The nanobody in this study covers a mostly helical patch on an RNA methyltransferase, a surface where hydrophobic side chains lie among charged and polar ones. All structures here are computer models, and every effect on binding is predicted from them, not measured.

Target sequence (possibly a single domain): MAYDEGLAERLDSLLIQLPDISTKKMFGGLGYLLAGNMCVGIWKDALIIRVGPEMAEQLLTRPHVRPFDITGRPMKGWAMVMAEGLTEDEQLEAYVDLSVNFVSDLPAK

Starting nanobody: QVQLVESGGGLVQAEGSLRLSCLVSGDTSGQIYMGWYRQAPGKQREFVARINILDVIQYADSVRGRFTISKDNSKKTLYLQMGSLQPEDTAVYYCRLGRYGGYWGQGTQVTVSS

A model of the two together, with the target as the first chain:
């Protein structure tokens, strides 16, 4: 697998209690979908978050947050959080919460 | 036990300002955000503002630019500075701590007269 299984275990623990969570393996990474909408993911040891354009621009100013651009150009509304920014469980939970809040307002698929 | 006590509410004229405070006591370890919600008579409780442990701040669109959330960790206090108040801001304002099934204060009444 081309993604950190330890990070996956941590995400599973946070998300298992939410209704309508599902997972999808893609391009060597792992995606977590909330009601059919991509919410968070793992690519290598980085956390992929979907938070919307305004929040993503704000987060990109933080240490260890980078554009999500593995397809060749940055995806608006998305960001990557490097492993160094996820050391504490509270950090991981805080980033995941931002994505859950954003995606929960989207129409279910 | 975690307790949240709001203060600073009252009657204010339109275009006026108020500063709400929320004193937090007890063990808050594991909680990732603090925030403010409000409930006007006959309406559902709605989100106003929150700040998380990463210091990321979010506002409801209806208050963006007029309200400012802040915290003072040494005083264990969350603040909401409310400016340019309008009659539609009239509500009971609640402090909240936490995520799922977190903690709520008892609320403080804010009344904005025209």
């Amino acid at each position: 697998m081309a993604y950190d299984e330890g990070l996956a275990e941590r995400l599973d623990s946070l998300l298992i209690q939410l209704p309508d969570i599902s997972t999808k393996k893609m391009f060597g990474g792992l995606g977590y979908l909330l009601a059919g909408n991509m919410c968070v993911g793992i690519w290598k040891d980085a956390l992929i978050i979907r938070v919307g354009p305004e929040m993503a621009e704000q987060l990109l100013t933080r240490p260890h947050v980078r554009p999500f651009d593995i397809t060749g150009r940055p995806m608006k509304g998305w960001a990557m959080v490097m492993a160094e920014g996820l050391t504490e469980d509270e950090q991981l939970e805080a980033y995941v919460d931002l994505s859950v809040n954003f995606v929960s307002d989207l129409p279910a698929k | 036990q975690v307790q949240l006590v709001e203060s600073g509410g009252g009657l204010v004229q339109a275009e006026g300002s108020l500063r709400l405070s929320c004193l937090v006591s007890g063990d808050t370890s594991g909680q990732i955000y603090m925030g403010w919600y409000r409930q006007a008579p006959g309406k559902q409780r709605e989100f106003v503002a929150r700040i998380n442990i990463l210091d990321v701040i979010q506002y409801a669109d209806s208050v963006r630019g007029r309200f400012t959330i802040s915290k003072d960790n040494s005083k264990k206090t969350l603040y909401l500075q409310m400016g340019s108040l309008q009659p539609e801001d009239t509500a009971v304002y609640y402090c909240r701590l936490g995520r799922y099934g977190g903690y709520w204060g008892q609320g403080t009444q804010v009344t904005v007269s025209s």

Numbering runs sequentially along each chain, with no antibody scheme. Each design makes substitutions in the parent, the best nanobody so far, and is compared with it.

Problem: Consider asparagine 52 to isoleucine. Does it raise, lower, or preserve predicted binding?

Solution: It lowers it. Asn52, in the CDR2 loop, only grazes the target's Ala94 and Leu98, yet with isoleucine the model finds no reliable binding arrangement. Such light contacts don't explain the loss.

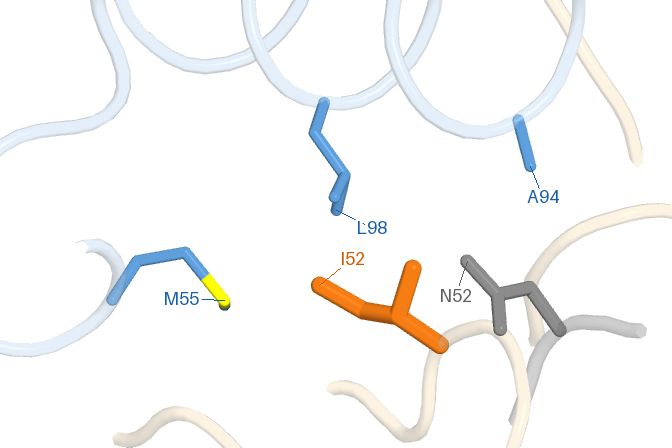
Asparagine 52 to isoleucine near target Met55, Ala94 and Leu98, with the old side chain gray, the new one orange and the target blue. Each close-up shows one of several predicted models, with close polar atoms joined by dashes; the text follows the consensus of the predictions, so the two can differ.

Problem: A design with valine 56 to isoleucine and tyrosine 100 to arginine binds better than the parent. Agree or disagree?

Solution: Agree, it is predicted to bind better. In CDR2, Ile56 keeps valine's contacts with target Met55 and Leu98 and also reaches Leu59, plausibly filling this hydrophobic patch more fully. In CDR3, Tyr100 rests against target Gln17, whereas Arg100 only brushes Gln17 and Leu18. Either substitution could be responsible, and both carry forward.

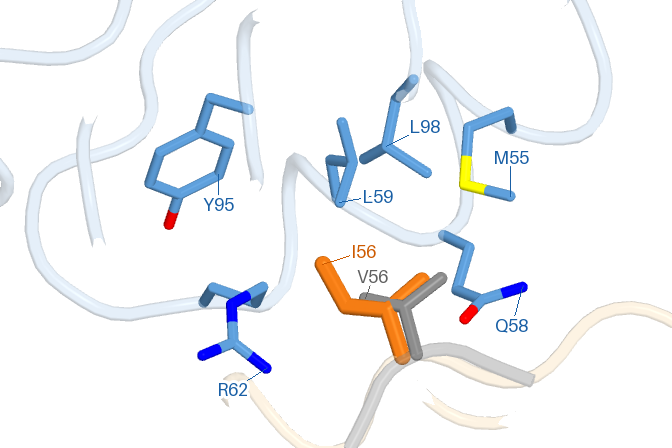
Valine 56 to isoleucine among target Met55, Leu59 and Leu98.

Problem: Evaluate the effect on affinity of isoleucine 32 to valine, isoleucine 53 to threonine and arginine 100 to tyrosine.

Solution: Predicted affinity hardly changes. Val32, in CDR1, still meets target Glu93 and Asp97. Thr53 loosens CDR2's hold on target Glu90 and Ala94, while Tyr100 settles against target Leu18 and the nanobody's Arg50 gains a hydrogen bond to target Asn101. Gains and losses may cancel, and the parent stays.

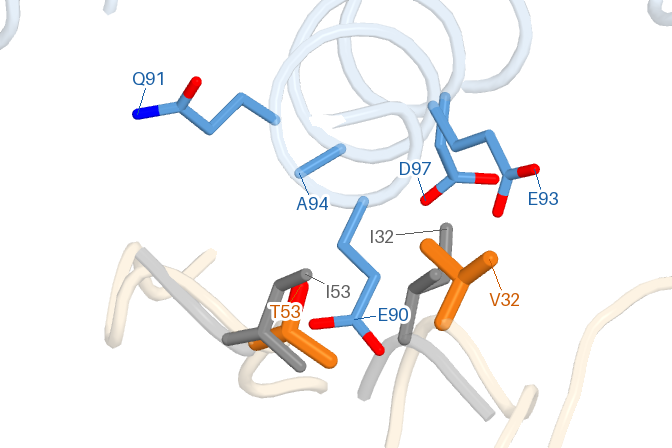
Isoleucine 32 to valine and isoleucine 53 to threonine beside target Glu90, Glu93, Ala94 and Asp97.

Problem: Is binding enhanced by isoleucine 56 to aspartate with arginine 99 to histidine?

Solution: No, predicted binding is greatly diminished, with no dependable model of the complex. Aspartate puts a charge where Ile56 meets the target's hydrophobic patch, and histidine is poorly suited to replace the salt bridge from CDR3's Arg99 to target Asp97. Either could hurt.

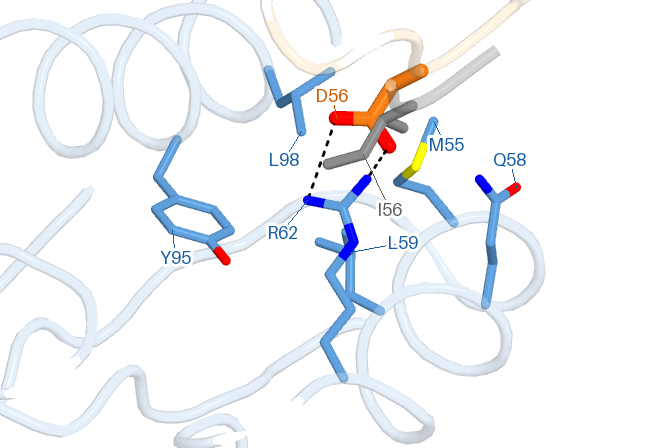
Isoleucine 56 to aspartate near target Met55, Leu59 and Leu98.

Problem: Does combining leucine 54 to glutamine, glutamine 58 to phenylalanine and arginine 99 to histidine enhance binding?

Solution: No, it sharply reduces predicted binding, and the nanobody's placement becomes uncertain. In the parent's CDR2, Leu54 lies against target Ala94 and Tyr95, and Gln58 against target Met55. A polar residue at 54 may suit that surface badly, but the three effects cannot be separated.

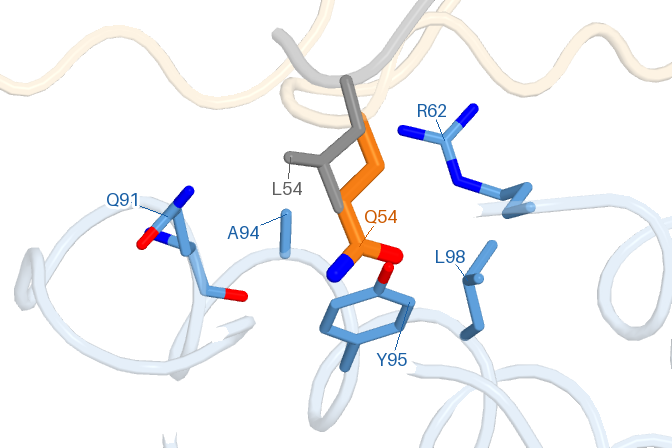
Leucine 54 to glutamine, overlaid on the parent's pose, near target Arg62, Ala94 and Tyr95.

Problem: Consider tyrosine 33 to tryptophan, asparagine 52 to lysine and isoleucine 53 to leucine. Do they raise, lower, or preserve binding?

Solution: They lower predicted binding steeply, leaving no trustworthy arrangement. Tyr33, in CDR1, has no consistent target contact in the parent, while Ile53 sits against target Glu90 and Ala94. Replacing Asn52 again is a possible cause, though not an isolated one.

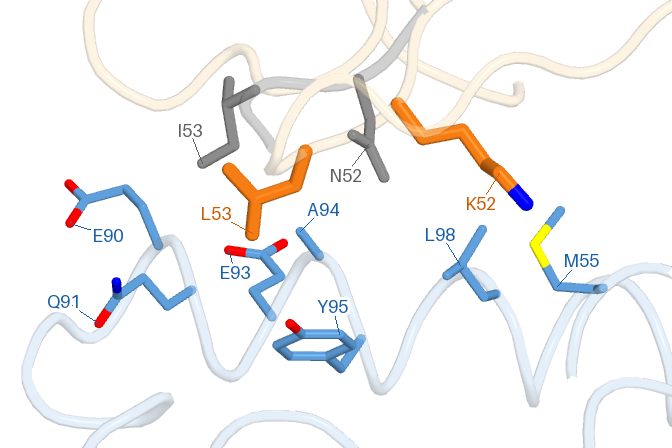
Isoleucine 53 to leucine and asparagine 52 to lysine, overlaid on the parent's pose, near target Glu90, Ala94 and Leu98.

Problem: Isoleucine 56 to tryptophan makes a better binder. Agree or disagree?

Solution: Disagree; it is predicted to bind far worse, and no convincing complex emerges. Tryptophan is hydrophobic, but its double ring is probably too bulky for the space among target Met55, Leu59 and Leu98 that isoleucine occupies.

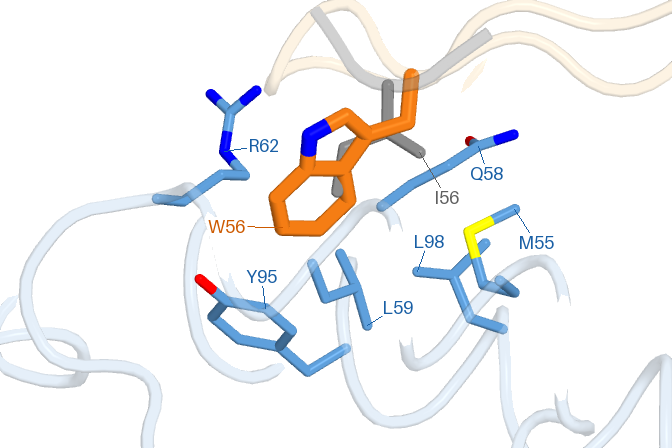
Isoleucine 56 to tryptophan among target Met55, Leu59 and Leu98.

Problem: Evaluate the effect of asparagine 52 to leucine on affinity.

Solution: Predicted affinity falls sharply, and the model cannot place the nanobody reliably. Leucine is close to asparagine in size and might seem to suit target Ala94 and Leu98, but its side chain cannot form hydrogen bonds. Perhaps asparagine's polar amide supports the shape of CDR2.

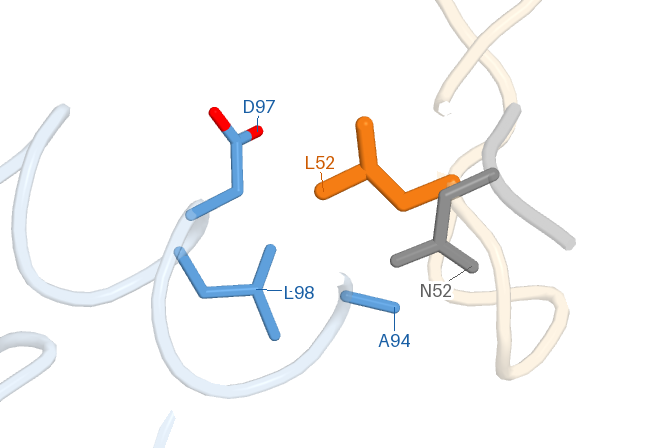
Asparagine 52 to leucine, overlaid on the parent's pose, near target Ala94, Asp97 and Leu98.

Problem: Is binding enhanced by leucine 54 to phenylalanine?

Solution: Yes, predicted binding is enhanced. Phe54 keeps leucine's contacts with target Ala94 and Tyr95 and also presses against Arg62 and Gln91. The backbone hydrogen bond to target Arg62 disappears, but the broad, flat ring appears to more than compensate. The nanobody's Ile32 also gains contact with target Ala94. This design becomes the parent.

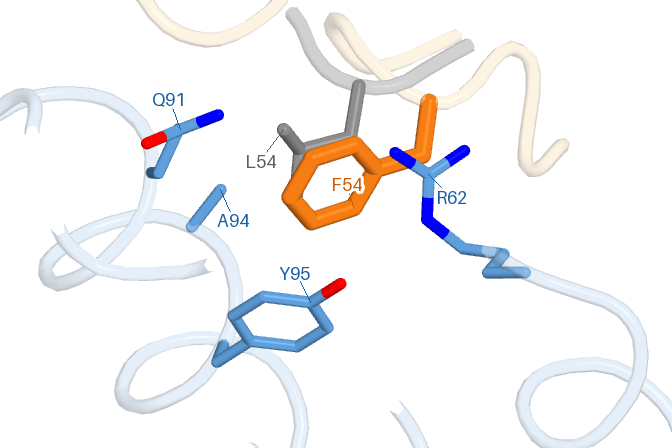
Leucine 54 to phenylalanine among target Arg62, Gln91, Ala94 and Tyr95.

Problem: Does glutamine 58 to glutamate enhance binding?

Solution: No, it reduces predicted binding. The nanobody's Gln58 lightly touches target Leu98 and Asn101, and glutamate keeps only the latter contact. Target Asp97 gains a hydrogen bond from nanobody Tyr33 but loses its salt bridge with nanobody Arg50. The added negative charge may disturb that pairing.

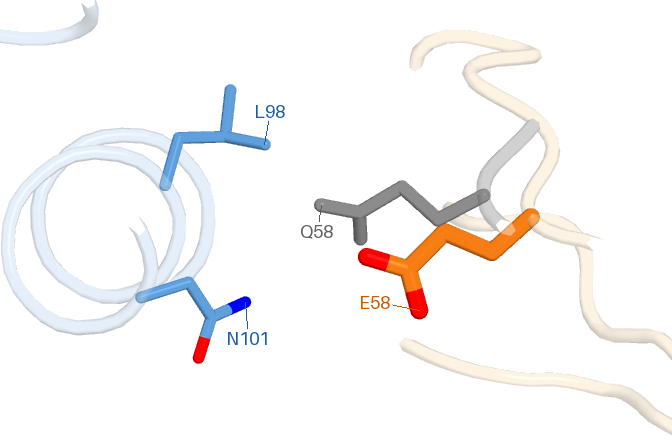
Glutamine 58 to glutamate beside target Leu98 and Asn101.

Problem: Consider asparagine 52 to aspartate. Does it raise, lower, or preserve binding?

Solution: It greatly lowers predicted binding, with no settled arrangement. Asn52 here just skims target Leu98. Aspartate has nearly the same shape but is charged, so size and polarity alone do not suffice. The neutral amide itself seems to matter.

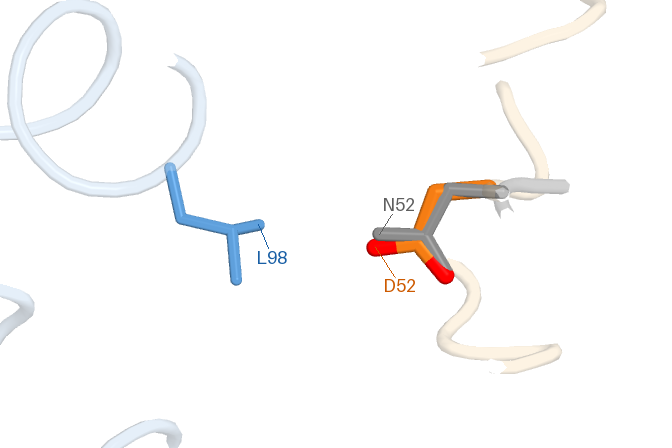
Asparagine 52 to aspartate near target Leu98.

Problem: Phenylalanine 54 to methionine makes a better binder. Agree or disagree?

Solution: Disagree; it is predicted to bind far worse. Met54 still reaches target Arg62, Ala94 and Tyr95 but misses Gln91, and the nanobody's Ile32 loses contact with target Glu90 and Ala94. A rigid ring may seat this region better than a flexible chain does.

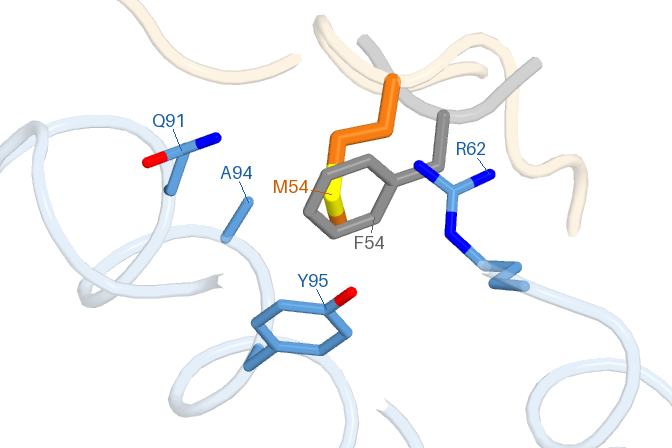
Phenylalanine 54 to methionine among target Arg62, Gln91, Ala94 and Tyr95.

Problem: Evaluate the effect on affinity of glutamine 31 to histidine, isoleucine 32 to valine and glutamine 58 to glutamate.

Solution: There is no discernible effect on predicted affinity. In CDR1, His31 grazes target Glu90, where glutamine has no stable contact, and Val32 gives up target Asp97. Glu58 now meets target Met55 and hydrogen-bonds to Asn101, so its cost may depend on context. The parent stays.

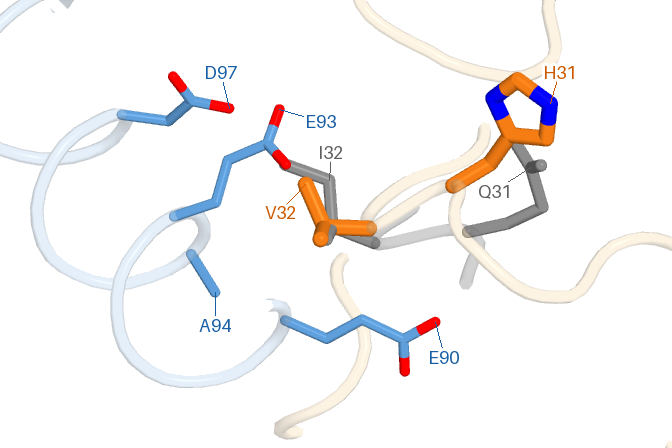
Isoleucine 32 to valine and glutamine 31 to histidine beside target Glu90, Glu93, Ala94 and Asp97.

Problem: Is binding enhanced by isoleucine 32 to valine, tyrosine 33 to asparagine and arginine 99 to glutamine?

Solution: Yes, predicted binding is greatly enhanced. Val32 withdraws from target Asp97, while Asn33 forms a hydrogen bond to it that the parent's tyrosine lacks. Gln99 trades arginine's salt bridge with target Glu93 for contact with Asp97 and a hydrogen bond to Asn101.

The nanobody's Gln58 also bonds to target Asn101, and its Arg100 to the backbone of target Leu14, although its Arg50 loses the bridge to Asp97. This reorganized polar network probably explains the gain, but no single substitution can take the credit. All three carry forward.

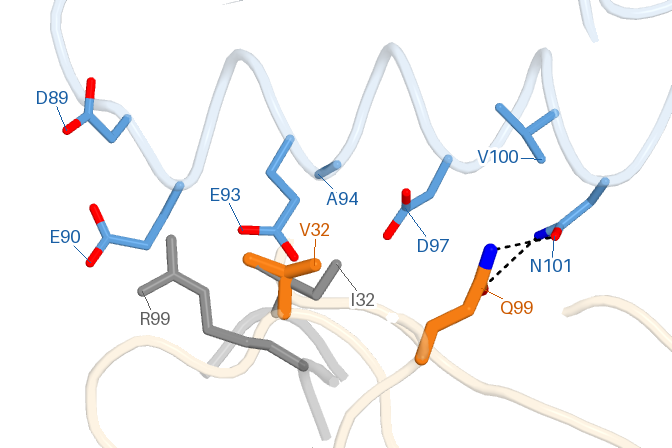
Isoleucine 32 to valine and arginine 99 to glutamine beside target Glu93, Asp97 and Asn101.

Problem: Does asparagine 33 to aspartate enhance binding?

Solution: No, predicted binding is essentially unaltered. The hydrogen bond to target Asp97 gives way to two negative charges close together, and nanobody Gln99 loses its contacts with target Asp97 and Asn101. The contacts don't explain why this is tolerated. The parent keeps Asn33.

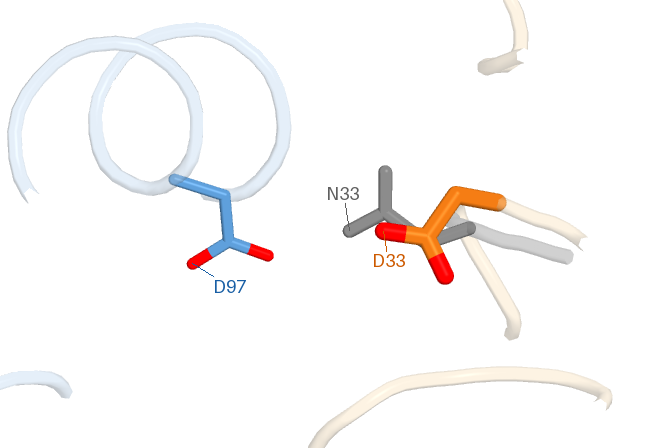
Asparagine 33 to aspartate beside target Asp97.

Problem: Consider asparagine 33 to serine with asparagine 52 to alanine. Do they raise, lower, or preserve binding?

Solution: They lower predicted binding severely, and the modelled complex becomes unreliable. Serine may be too short to reach target Asp97. However, position 33 has already tolerated losing that bond, so suspicion falls more on the removal of Asn52.

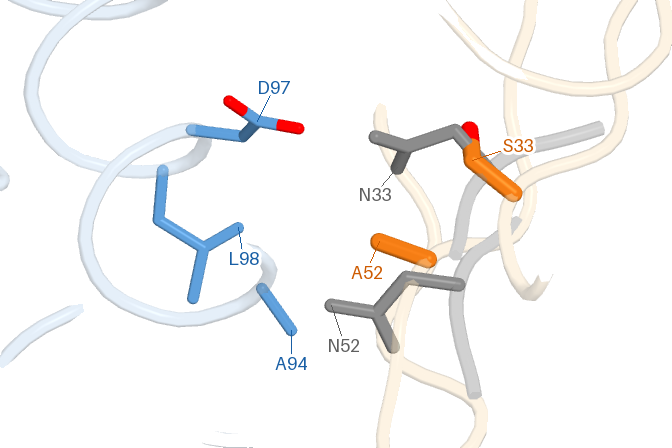
Asparagine 52 to alanine and asparagine 33 to serine, overlaid on the parent's pose, near target Ala94, Asp97 and Leu98.

Problem: Arginine 100 to leucine makes a better binder. Agree or disagree?

Solution: Disagree; it is predicted to bind worse. In this parent, Arg100 lies against target Leu14, hydrogen-bonds to its backbone and forms a salt bridge with Asp97. Leucine offers only contact with target Leu18, apparently a poor exchange.

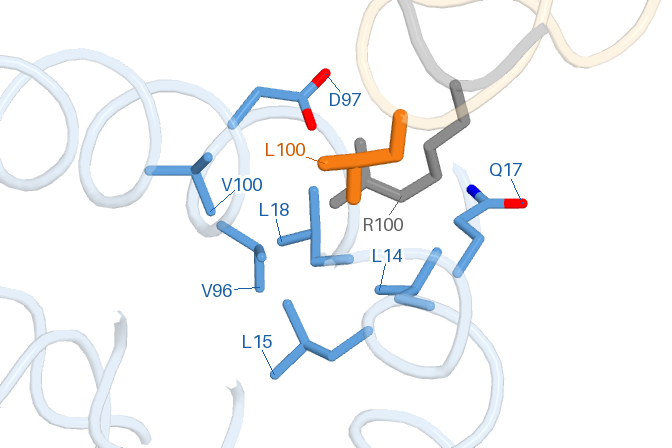
Arginine 100 to leucine near target Leu14, Leu18 and Asp97.

Problem: Evaluate the effect on affinity of glycine 30 to serine and arginine 100 to serine.

Solution: Predicted affinity decreases. In CDR1, Ser30 skims target Glu90 and Glu93 just as glycine does. Ser100 loses arginine's interactions and only brushes target Leu18, making it the likelier cause.

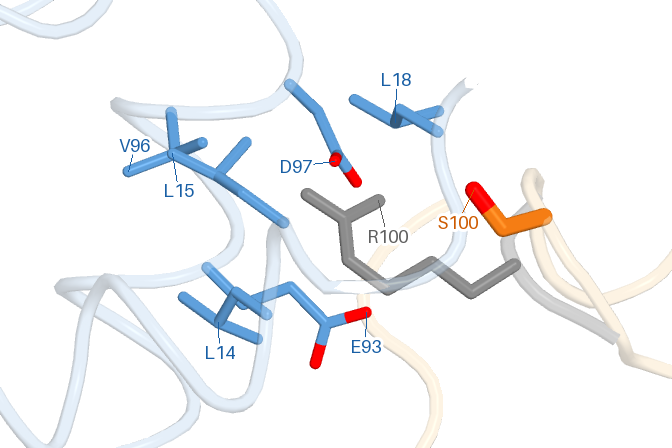
Arginine 100 to serine near target Leu14, Leu18 and Asp97.

The best design overall carries Val32, Asn33, Phe54, Ile56, Gln99 and Arg100. It is predicted to bind far better than the starting nanobody, with a confidently modelled interface.

Final nanobody: QVQLVESGGGLVQAEGSLRLSCLVSGDTSGQVNMGWYRQAPGKQREFVARINIFDIIQYADSVRGRFTISKDNSKKTLYLQMGSLQPEDTAVYYCRLGQRGGYWGQGTQVTVSS

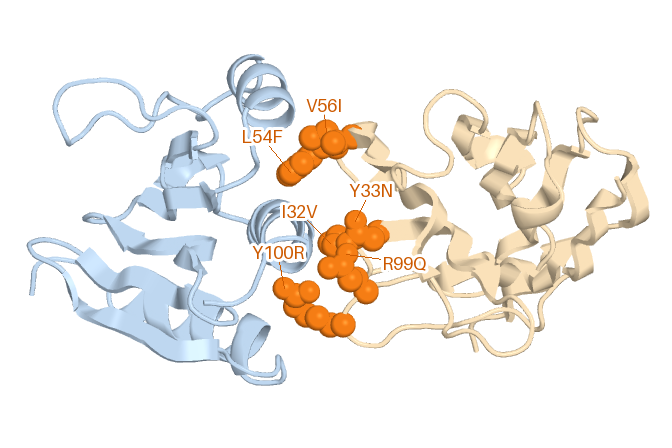
The final complex, with the target pale blue, the nanobody pale orange and the side chains that differ from the start as orange spheres.

Against this target, the predictions favor well-fitted hydrophobic side chains beside a polar network. The nanobody's position 54 prefers an aromatic ring against target Arg62, Gln91, Ala94 and Tyr95. Position 56 suits a modest branched side chain against target Met55 and Leu98, while the nanobody's Val32 and Ile53 cover target Glu90 and Ala94.

On the polar side, the favored combination places nanobody Asn33, Gln58 and Gln99 around target Asp97 and Asn101, although position 33 also tolerates aspartate. The long, positive Arg100 spans target Asp97 and Leu14.

The predictions argue against methionine at nanobody position 54, tryptophan and probably aspartate at 56, glutamate alone at 58, and shorter, uncharged replacements for Arg100 once its network has formed. They also favor keeping Asn52: it hardly touches the target, yet every design that replaces it is predicted to bind worse.